# Mutating a nanobody against a RelE/ParE family toxin

The target is a type II toxin-antitoxin system RelE/ParE family toxin: MGFFKIDPKGSTEHDLKRIDRQYIPRILEAIESLAENPFPVQSKKLKDSEASYRLRVGDYRIIYQVDQQNKTVVIYHIRHRKDAYKR

The starting nanobody, numbered sequentially rather than by an antibody scheme: QWQLVESGGGLVQAGGSLRLSCTASGFPVSSLVMGWYRQTAGNEREWVALIGRGGFIIYADSVKGRFTISRDNAKNTVYLQMNSLKPEDTAVYYCTAFEVIPGSDYNDEYWGQGTPVTVSS

Modelled complex:
């Protein structure tokens, strides 16, 4: 399996402003790991979407989609665990 | 013994450019999450740009499209190219490195002494 491109949406960069500094490097490492394996054991498919997944990093969840045809992981949000699944 | 040494700050007119350098000793720049934070008077430090160990880059919204972070492993140096500078970019810029500790809730933080940047209107 080849490396995937990581495409962080603008919402991801806004979300990072609100995150405790101690989590930022852990979140970046987790995002980078998705380039090699977009489906790590810690990742879970979201029930309401065919293409959406979440990856847990401490109290935060990385919400992303995998476009296998274009070999791209699209990062949509980084949200606190209490807010990641509302709705 | 590790050390981060910043250089390249100074006074520049709005619209101008500066290139900040951060040379590390005691560890390879590719072994840690590296980047730049900045601080204005009376405020907390805020991130500007970060580069991961594998080269993934993220920018703060306020600098995206204007600033570019890069890494030269042969020189053990991380750069911040700052273009289209605005007065609100005036700050002390800090080179940072973060060591993520496996099995821990925190990481070690390493900071340079800071390099002042002043953008006049």
């Amino acid at each position: 399996m080849g490396f995937f491109k990581i495409d962080p949406k603008g919402s991801t960069e806004h979300d990072l402003k609100r995150i405790d500094r101690q989590y930022i490097p852990r979140i970046l490492e987790a995002i980078e790991s998705l380039a090699e394996n977009p489906f790590p054991v810690q990742s879970k498919k979201l029930k309401d979407s065919e293409a959406s997944y979440r990856l847990r990093v401490g109290d935060y969840r990385i919400i992303y989609q995998v476009d296998q045809q274009n070999k791209t992981v699209v990062i949509y949000h980084i949200r606190h665990r209490k807010d990641a699944y509302k709705r | 013994q590790w050390q981060l040494v910043e250089s390249g700050g100074g006074l520049v007119q709005a619209g101008g450019s500066l290139r900040l350098s951060c040379t590390a000793s005691g560890f390879p720049v590719s072994s840690l999450v590296m980047g730049w934070y900045r601080q204005t008077a009376g405020n907390e430090r805020e991130w500007v740009a970060l580069i991961g160990r594998g080269g993934f880059i993220i920018y703060a919204d306020s600098v995206k499209g204007r600033f570019t972070i890069s890494r030269d492993n042969a020189k053990n140096t991380v750069y911040l190219q700052m273009n289209s500078l605005k007065p609100e970019d005036t700050a002390v810029y800090y080179c940072t490195a973060f060591e993520v500790i496996p099995g821990s809730d925190y990481n070690d933080e390493y900071w340079g002494q800071g390099t002042p940047v002043t953008v006049s209107s």

All structures and binding outcomes here are computed predictions, not measurements.

## Round 1: V33K/L50F/F56L/V100I

What does V33K/L50F/F56L/V100I do to the strength of the complex?

Prediction: Weakens it greatly.

Beforehand, binder V33 and V100 rest on target P25, and binder L50 and F56 on target L28. The mutant cannot be placed reliably. Charge at 33 or bulk at 50 may disrupt this nonpolar patch.

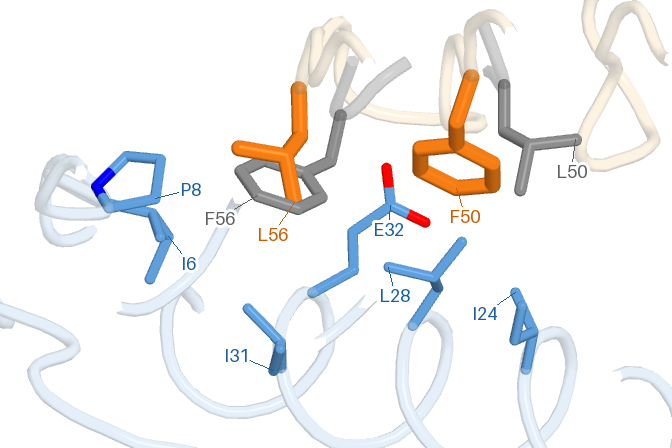
F56L and L50F (old side chains gray, new orange) near target I6, P8 and L28 (blue). These views use one predicted model apiece and draw its polar contacts as dashes; only those that persist from model to model count as bonds in the text.

## Round 2: V33T/G52Y/I58Y/N107R

Can you tell whether V33T/G52Y/I58Y/N107R damages the interface?

Prediction: Yes, binding likely suffers badly.

In the binder's CDR2, G52 grazes target L28 and E32, while I58 lies against target L16 and L28. Tyrosines may overcrowd this surface, though no trustworthy pose emerges to show it.

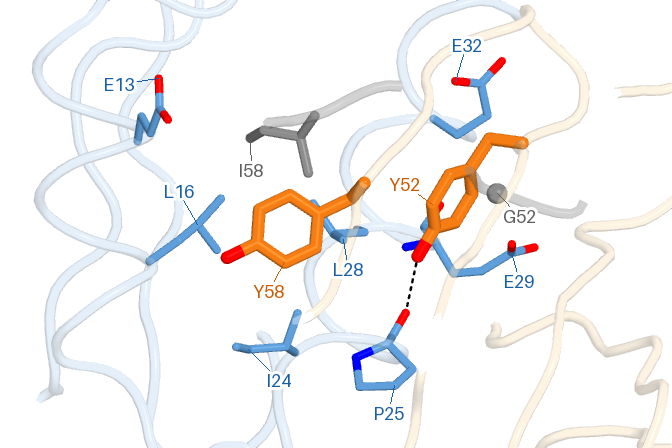
G52Y and I58Y near target L16, L28 and E32.

## Round 3: G52R/G55K/N107Y

Does G52R/G55K/N107Y give better affinity than the incumbent, still the starting design?

Prediction: No, far poorer affinity.

Binder G55 makes a backbone hydrogen bond to target E32. Positive charges look attractive beside that acid, but replacing two glycines may crowd or strain CDR2. The mutant's contacts are uncertain.

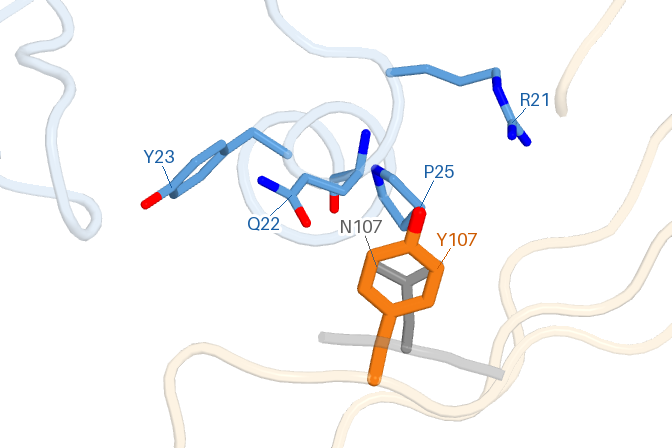
N107Y near target Q22 and P25.

## Round 4: G55D/F56N/D105L

What does G55D/F56N/D105L do to the strength of the complex?

Prediction: Weakens it.

Binder F56 covers target I6, P8, L28, I31 and E32; the small, polar asparagine keeps only I6. Both CDR2 positions lose their backbone bonds to target E32, which the new aspartate may repel.

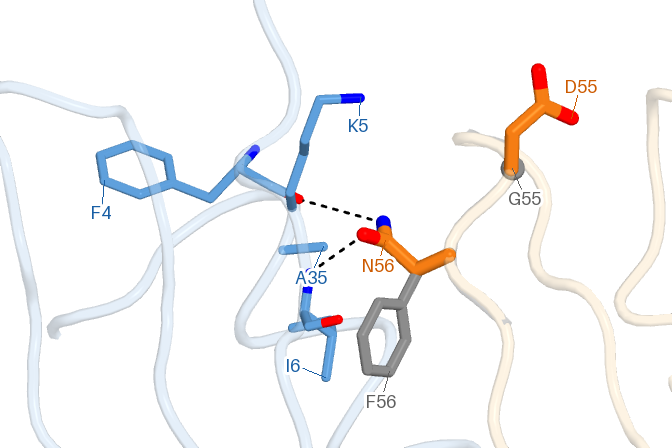
F56N and G55D near target F4 and I6, with the old binder laid onto the new pose.

## Round 5: F56L/I58F

Would you say F56L/I58F damages the interface?

Prediction: No, it likely benefits binding, and both mutations carry forward.

Binder L56 covers less than phenylalanine but retains target I31 and the backbone bond to E32. Binder F58 keeps target L16 and L28, perhaps filling the space between these leucines more fully.

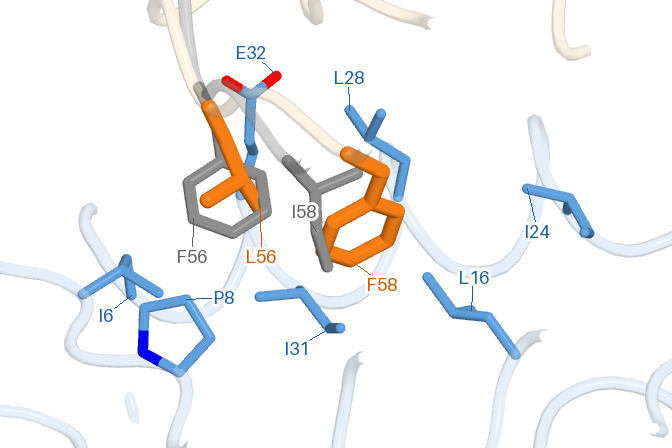
F56L and I58F near target L16, L28, I31 and E32.

## Round 6: G52A/V100I/D105P

Does G52A/V100I/D105P give better affinity than the incumbent?

Prediction: Yes, better affinity, so all three stay.

Alanine's methyl turns a glancing contact with target L28 and E32 into packing. In CDR3, I100 keeps valine's partners, and P105 preserves a backbone bond to target R26, possibly stiffening the loop. No single mutation can claim the gain.

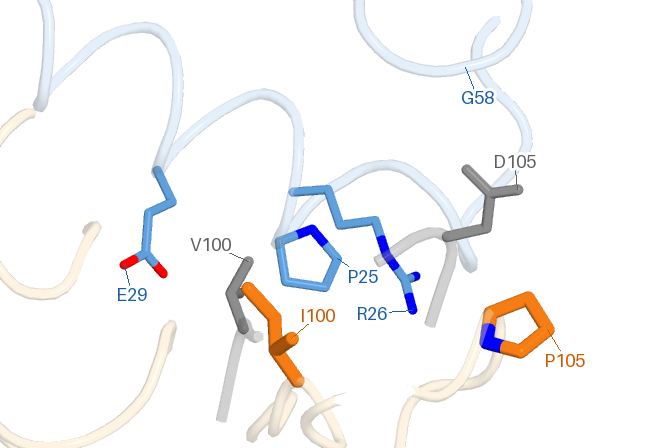
V100I and D105P near target P25, R26 and E29.

## Round 7: A52G/F98Y/I100V

How does A52G/F98Y/I100V affect the strength of the complex?

Prediction: Weakens it.

Removing the methyl at binder position 52 loosens contact with target L28 and E32. In CDR3, Y98 keeps target P25 but loses R21. Either loss could contribute.

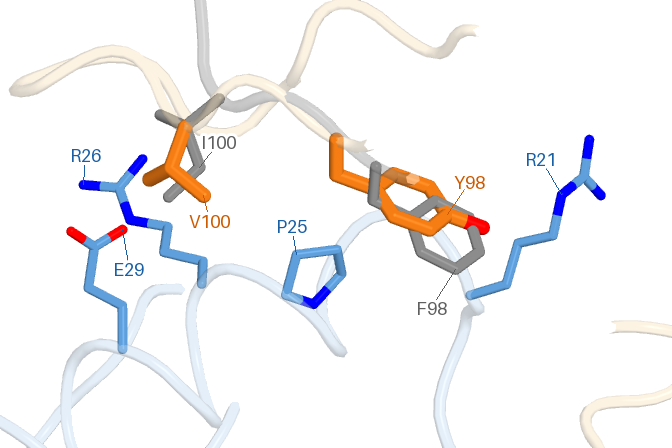
I100V and F98Y near target R21, P25 and R26.

## Round 8: L56K/F58H/S104R/N107Q

Can you tell whether L56K/F58H/S104R/N107Q harms the interface?

Prediction: Yes, binding likely suffers severely.

Binder L56 and F58 together cover target I6, P8, L16 and L28. Lysine and histidine probably suit that greasy surface poorly, but no dependable pose results, and the CDR3 mutations also put hydrogen bonds at risk.

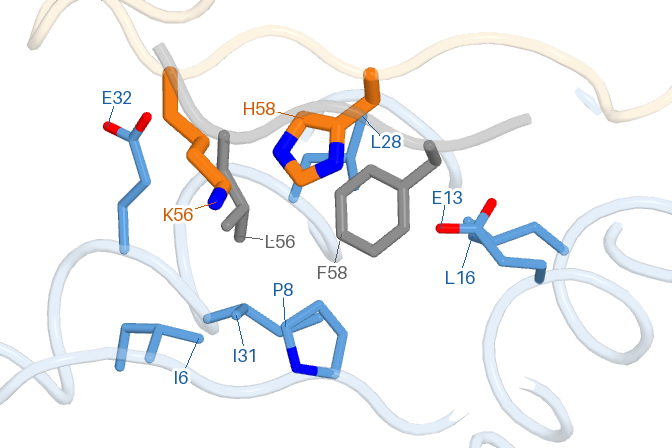
F58H and L56K near target I6, P8, L16 and L28.

## Round 9: L56V/F98V/I101L

Does L56V/F98V/I101L improve on the incumbent's affinity?

Prediction: No, poorer affinity.

Binder V56 touches target L28 but gives up I6 and P8. Binder V98 keeps target P25 but loses R21. The valines may be too short to span these sites.

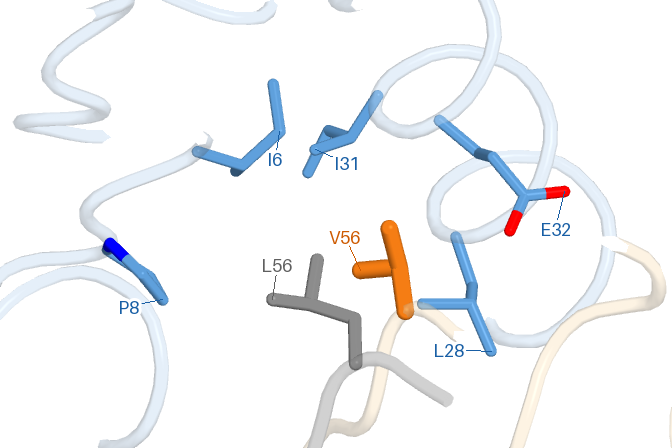
L56V near target I6, P8 and L28.

## Round 10: L56F/F58I/P105D

What does L56F/F58I/P105D do to the strength of the complex?

Prediction: Nothing notable, so the incumbent stays.

These reversions trade contacts: binder F56 gains target L28 and I31, binder I58 loses target L28, and binder D105 lacks the backbone bond to target R26. Apparently the aromatic ring can serve at either 56 or 58.

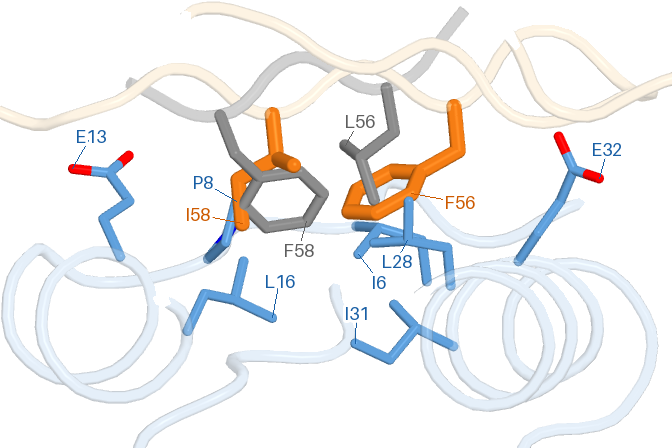
L56F and F58I near target P8, L16, L28 and I31.

## Round 11: A52G/I100R/Y106D/E109D

Would you say A52G/I100R/Y106D/E109D damages the interface?

Prediction: No, binding likely holds, though the incumbent keeps its place.

Binder R100 exchanges packing for a salt bridge with target E29, perhaps offsetting the lost methyl at 52. Binder D109, shorter than glutamate, still pairs with target R21.

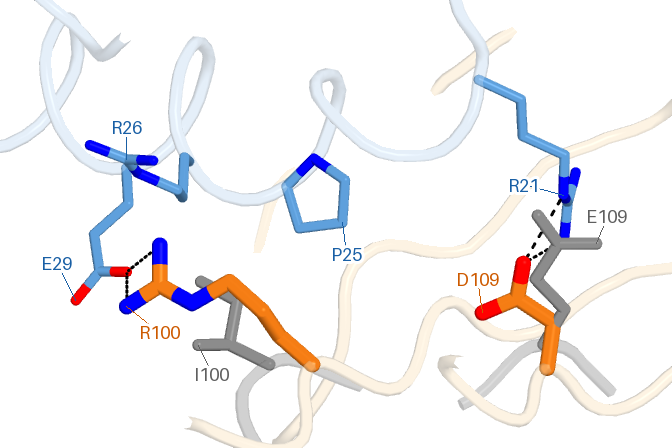
I100R and E109D near target R21 and E29.

## Round 12: I57L/S104T/E109D

Does I57L/S104T/E109D give better affinity than the incumbent?

Prediction: Yes, better affinity, and this becomes the incumbent.

Binder position 104 loses its backbone bond to target R26, and 109 its salt bridge to target R21. Meanwhile, binder T96 gains a hydrogen bond and packing with that same R21. These mixed changes do not readily explain the improvement.

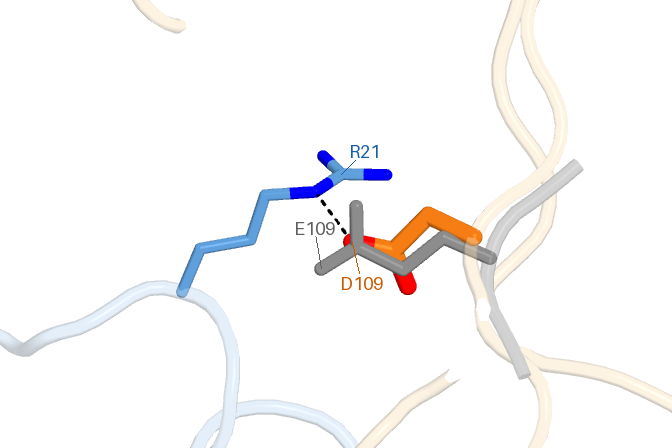
E109D near target R21.

## Round 13: V33I/N107Q

What does V33I/N107Q do to the strength of the complex?

Prediction: Weakens it.

In CDR1, I33 touches target P25 and L28 just as valine does, and binder position 107 has no lasting contact either way. The contacts leave the decline unexplained, although isoleucine might fit too tightly.

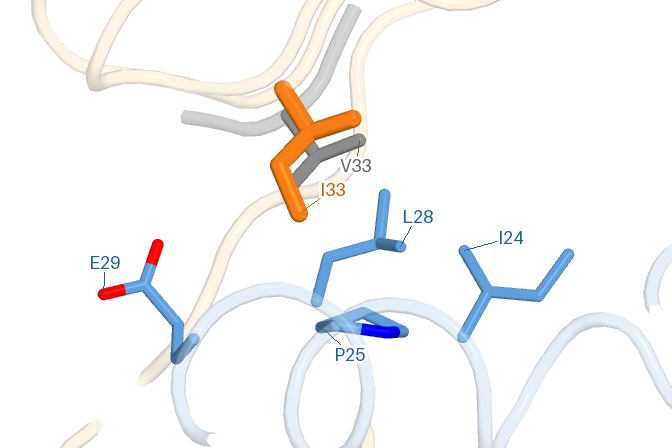
V33I near target P25 and L28.

## Round 14: R53Q/G55Q

Can you tell whether R53Q/G55Q damages the interface?

Prediction: Yes, binding likely suffers greatly.

Binder R53 forms a salt bridge with target E29 that neutral glutamine cannot replace. Binder Q55 keeps the backbone bond to target E32, yet may strain a turn suited to glycine. Either could be responsible.

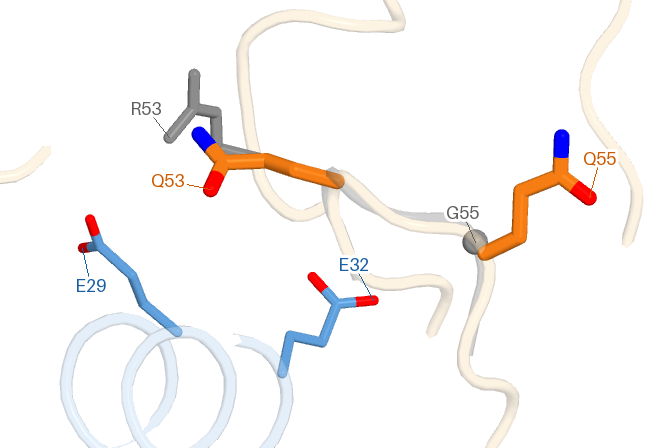
R53Q and G55Q near target E29 and E32.

## Round 15: P28T/F98N/Y106E

Does P28T/F98N/Y106E improve on the incumbent's affinity?

Prediction: No, poorer affinity.

Binder F98 spans target R21, I24 and P25; asparagine keeps only P25. Binder E106 gains a backbone bond to target R26. Position 28, in CDR1, stays off the interface, although losing its proline could alter the loop.

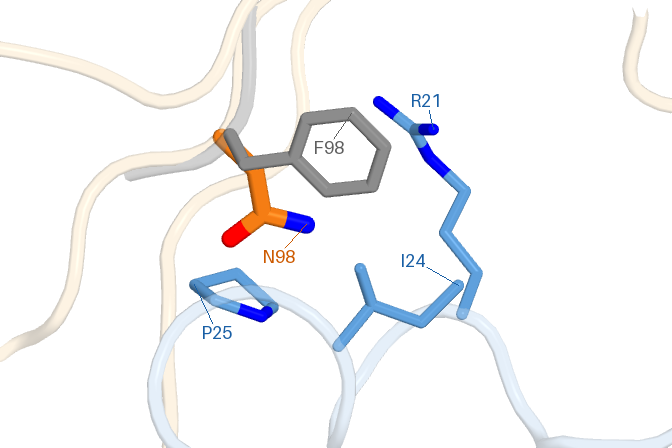
F98N near target R21, I24 and P25.

## Round 16: L32A/F98N/Y106E/D108N

How does L32A/F98N/Y106E/D108N affect the strength of the complex?

Prediction: Strengthens it, and all four carry forward.

This time binder N98 hydrogen-bonds to the backbone of target R21 while touching P25, perhaps compensating for the lost ring. Binder positions 32 and 108 make no stable contact before or after. Since round 15 shares F98N/Y106E, the accompanying mutations evidently matter, possibly through loop shape.

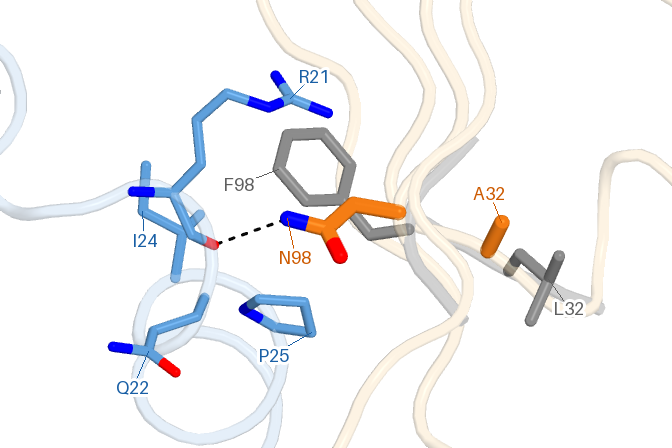
F98N and L32A with target R21, I24 and P25.

## Round 17: L56I/Y59F/D109L

Would you say L56I/Y59F/D109L harms the interface?

Prediction: Yes, binding likely suffers badly.

Binder L109 touches target R21 but cannot replace aspartate's salt bridge, and binder Y37 and N98 lose their hydrogen bonds to that residue. Binder I56 loses target P8, while binder F59 retains its backbone bond to target E13. Stripping polar partners from the arginine is a plausible cost.

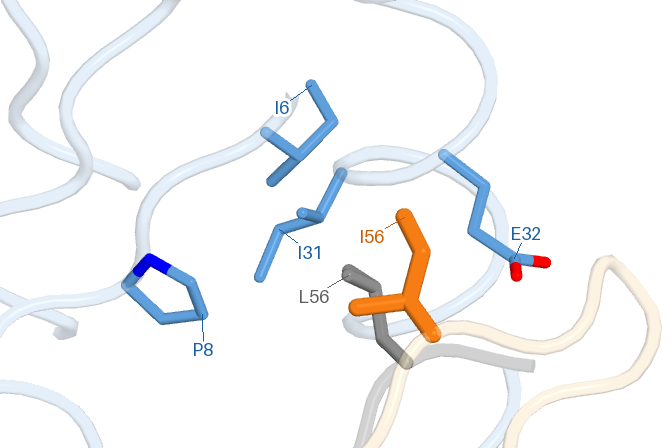
L56I near target I6, P8 and E32.

## What this target wants from a binder

The best design comes from round 16 and is predicted to bind far better than the start: QWQLVESGGGLVQAGGSLRLSCTASGFPVSSAVMGWYRQTAGNEREWVALIARGGLLFYADSVKGRFTISRDNAKNTVYLQMNSLKPEDTAVYYCTANEIIPGTPENNDYWGQGTPVTVSS

It accumulates F56L/I58F, G52A/V100I/D105P, I57L/S104T/E109D and L32A/F98N/Y106E/D108N.

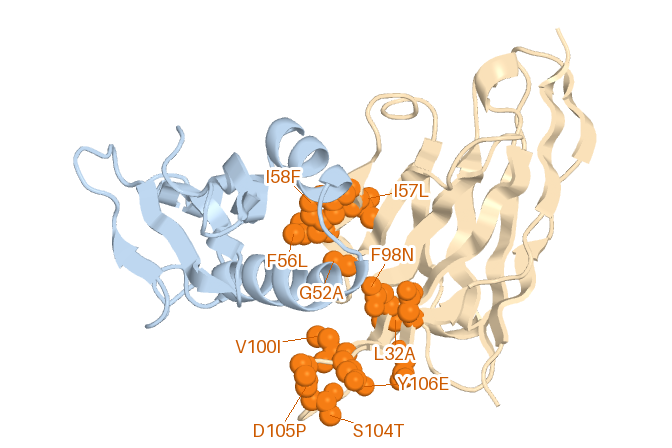
The final complex, target pale blue and binder pale orange, with side chains that differ from the start as orange spheres.

The predictions favor a hydrophobic CDR2 face over target I6, P8, L16 and L28, with binder L56 and F58, or alternatively F56 and I58. Beside it, they favor small side chains, the binder's A52 and V33. Binder R53 supplies a positive charge for target E29, and the backbone at 54 to 56 bonds to target E32.

Around target R21, the favored binder offers framework aromatics Y37 and W111, along with polar T96 and N98 and acidic D109. Whether 98 does better as phenylalanine or asparagine appears to depend on context. Binder I100 covers target P25 and R26.

Because mutations arrive in groups, individual warnings remain inferences. The predictions disfavor designs that enlarge binder position 33, put bulky residues at 52, replace R53 or G55, make 56 or 58 polar, shrink 56 and 98 to valine, or swap the acid at 109 for leucine.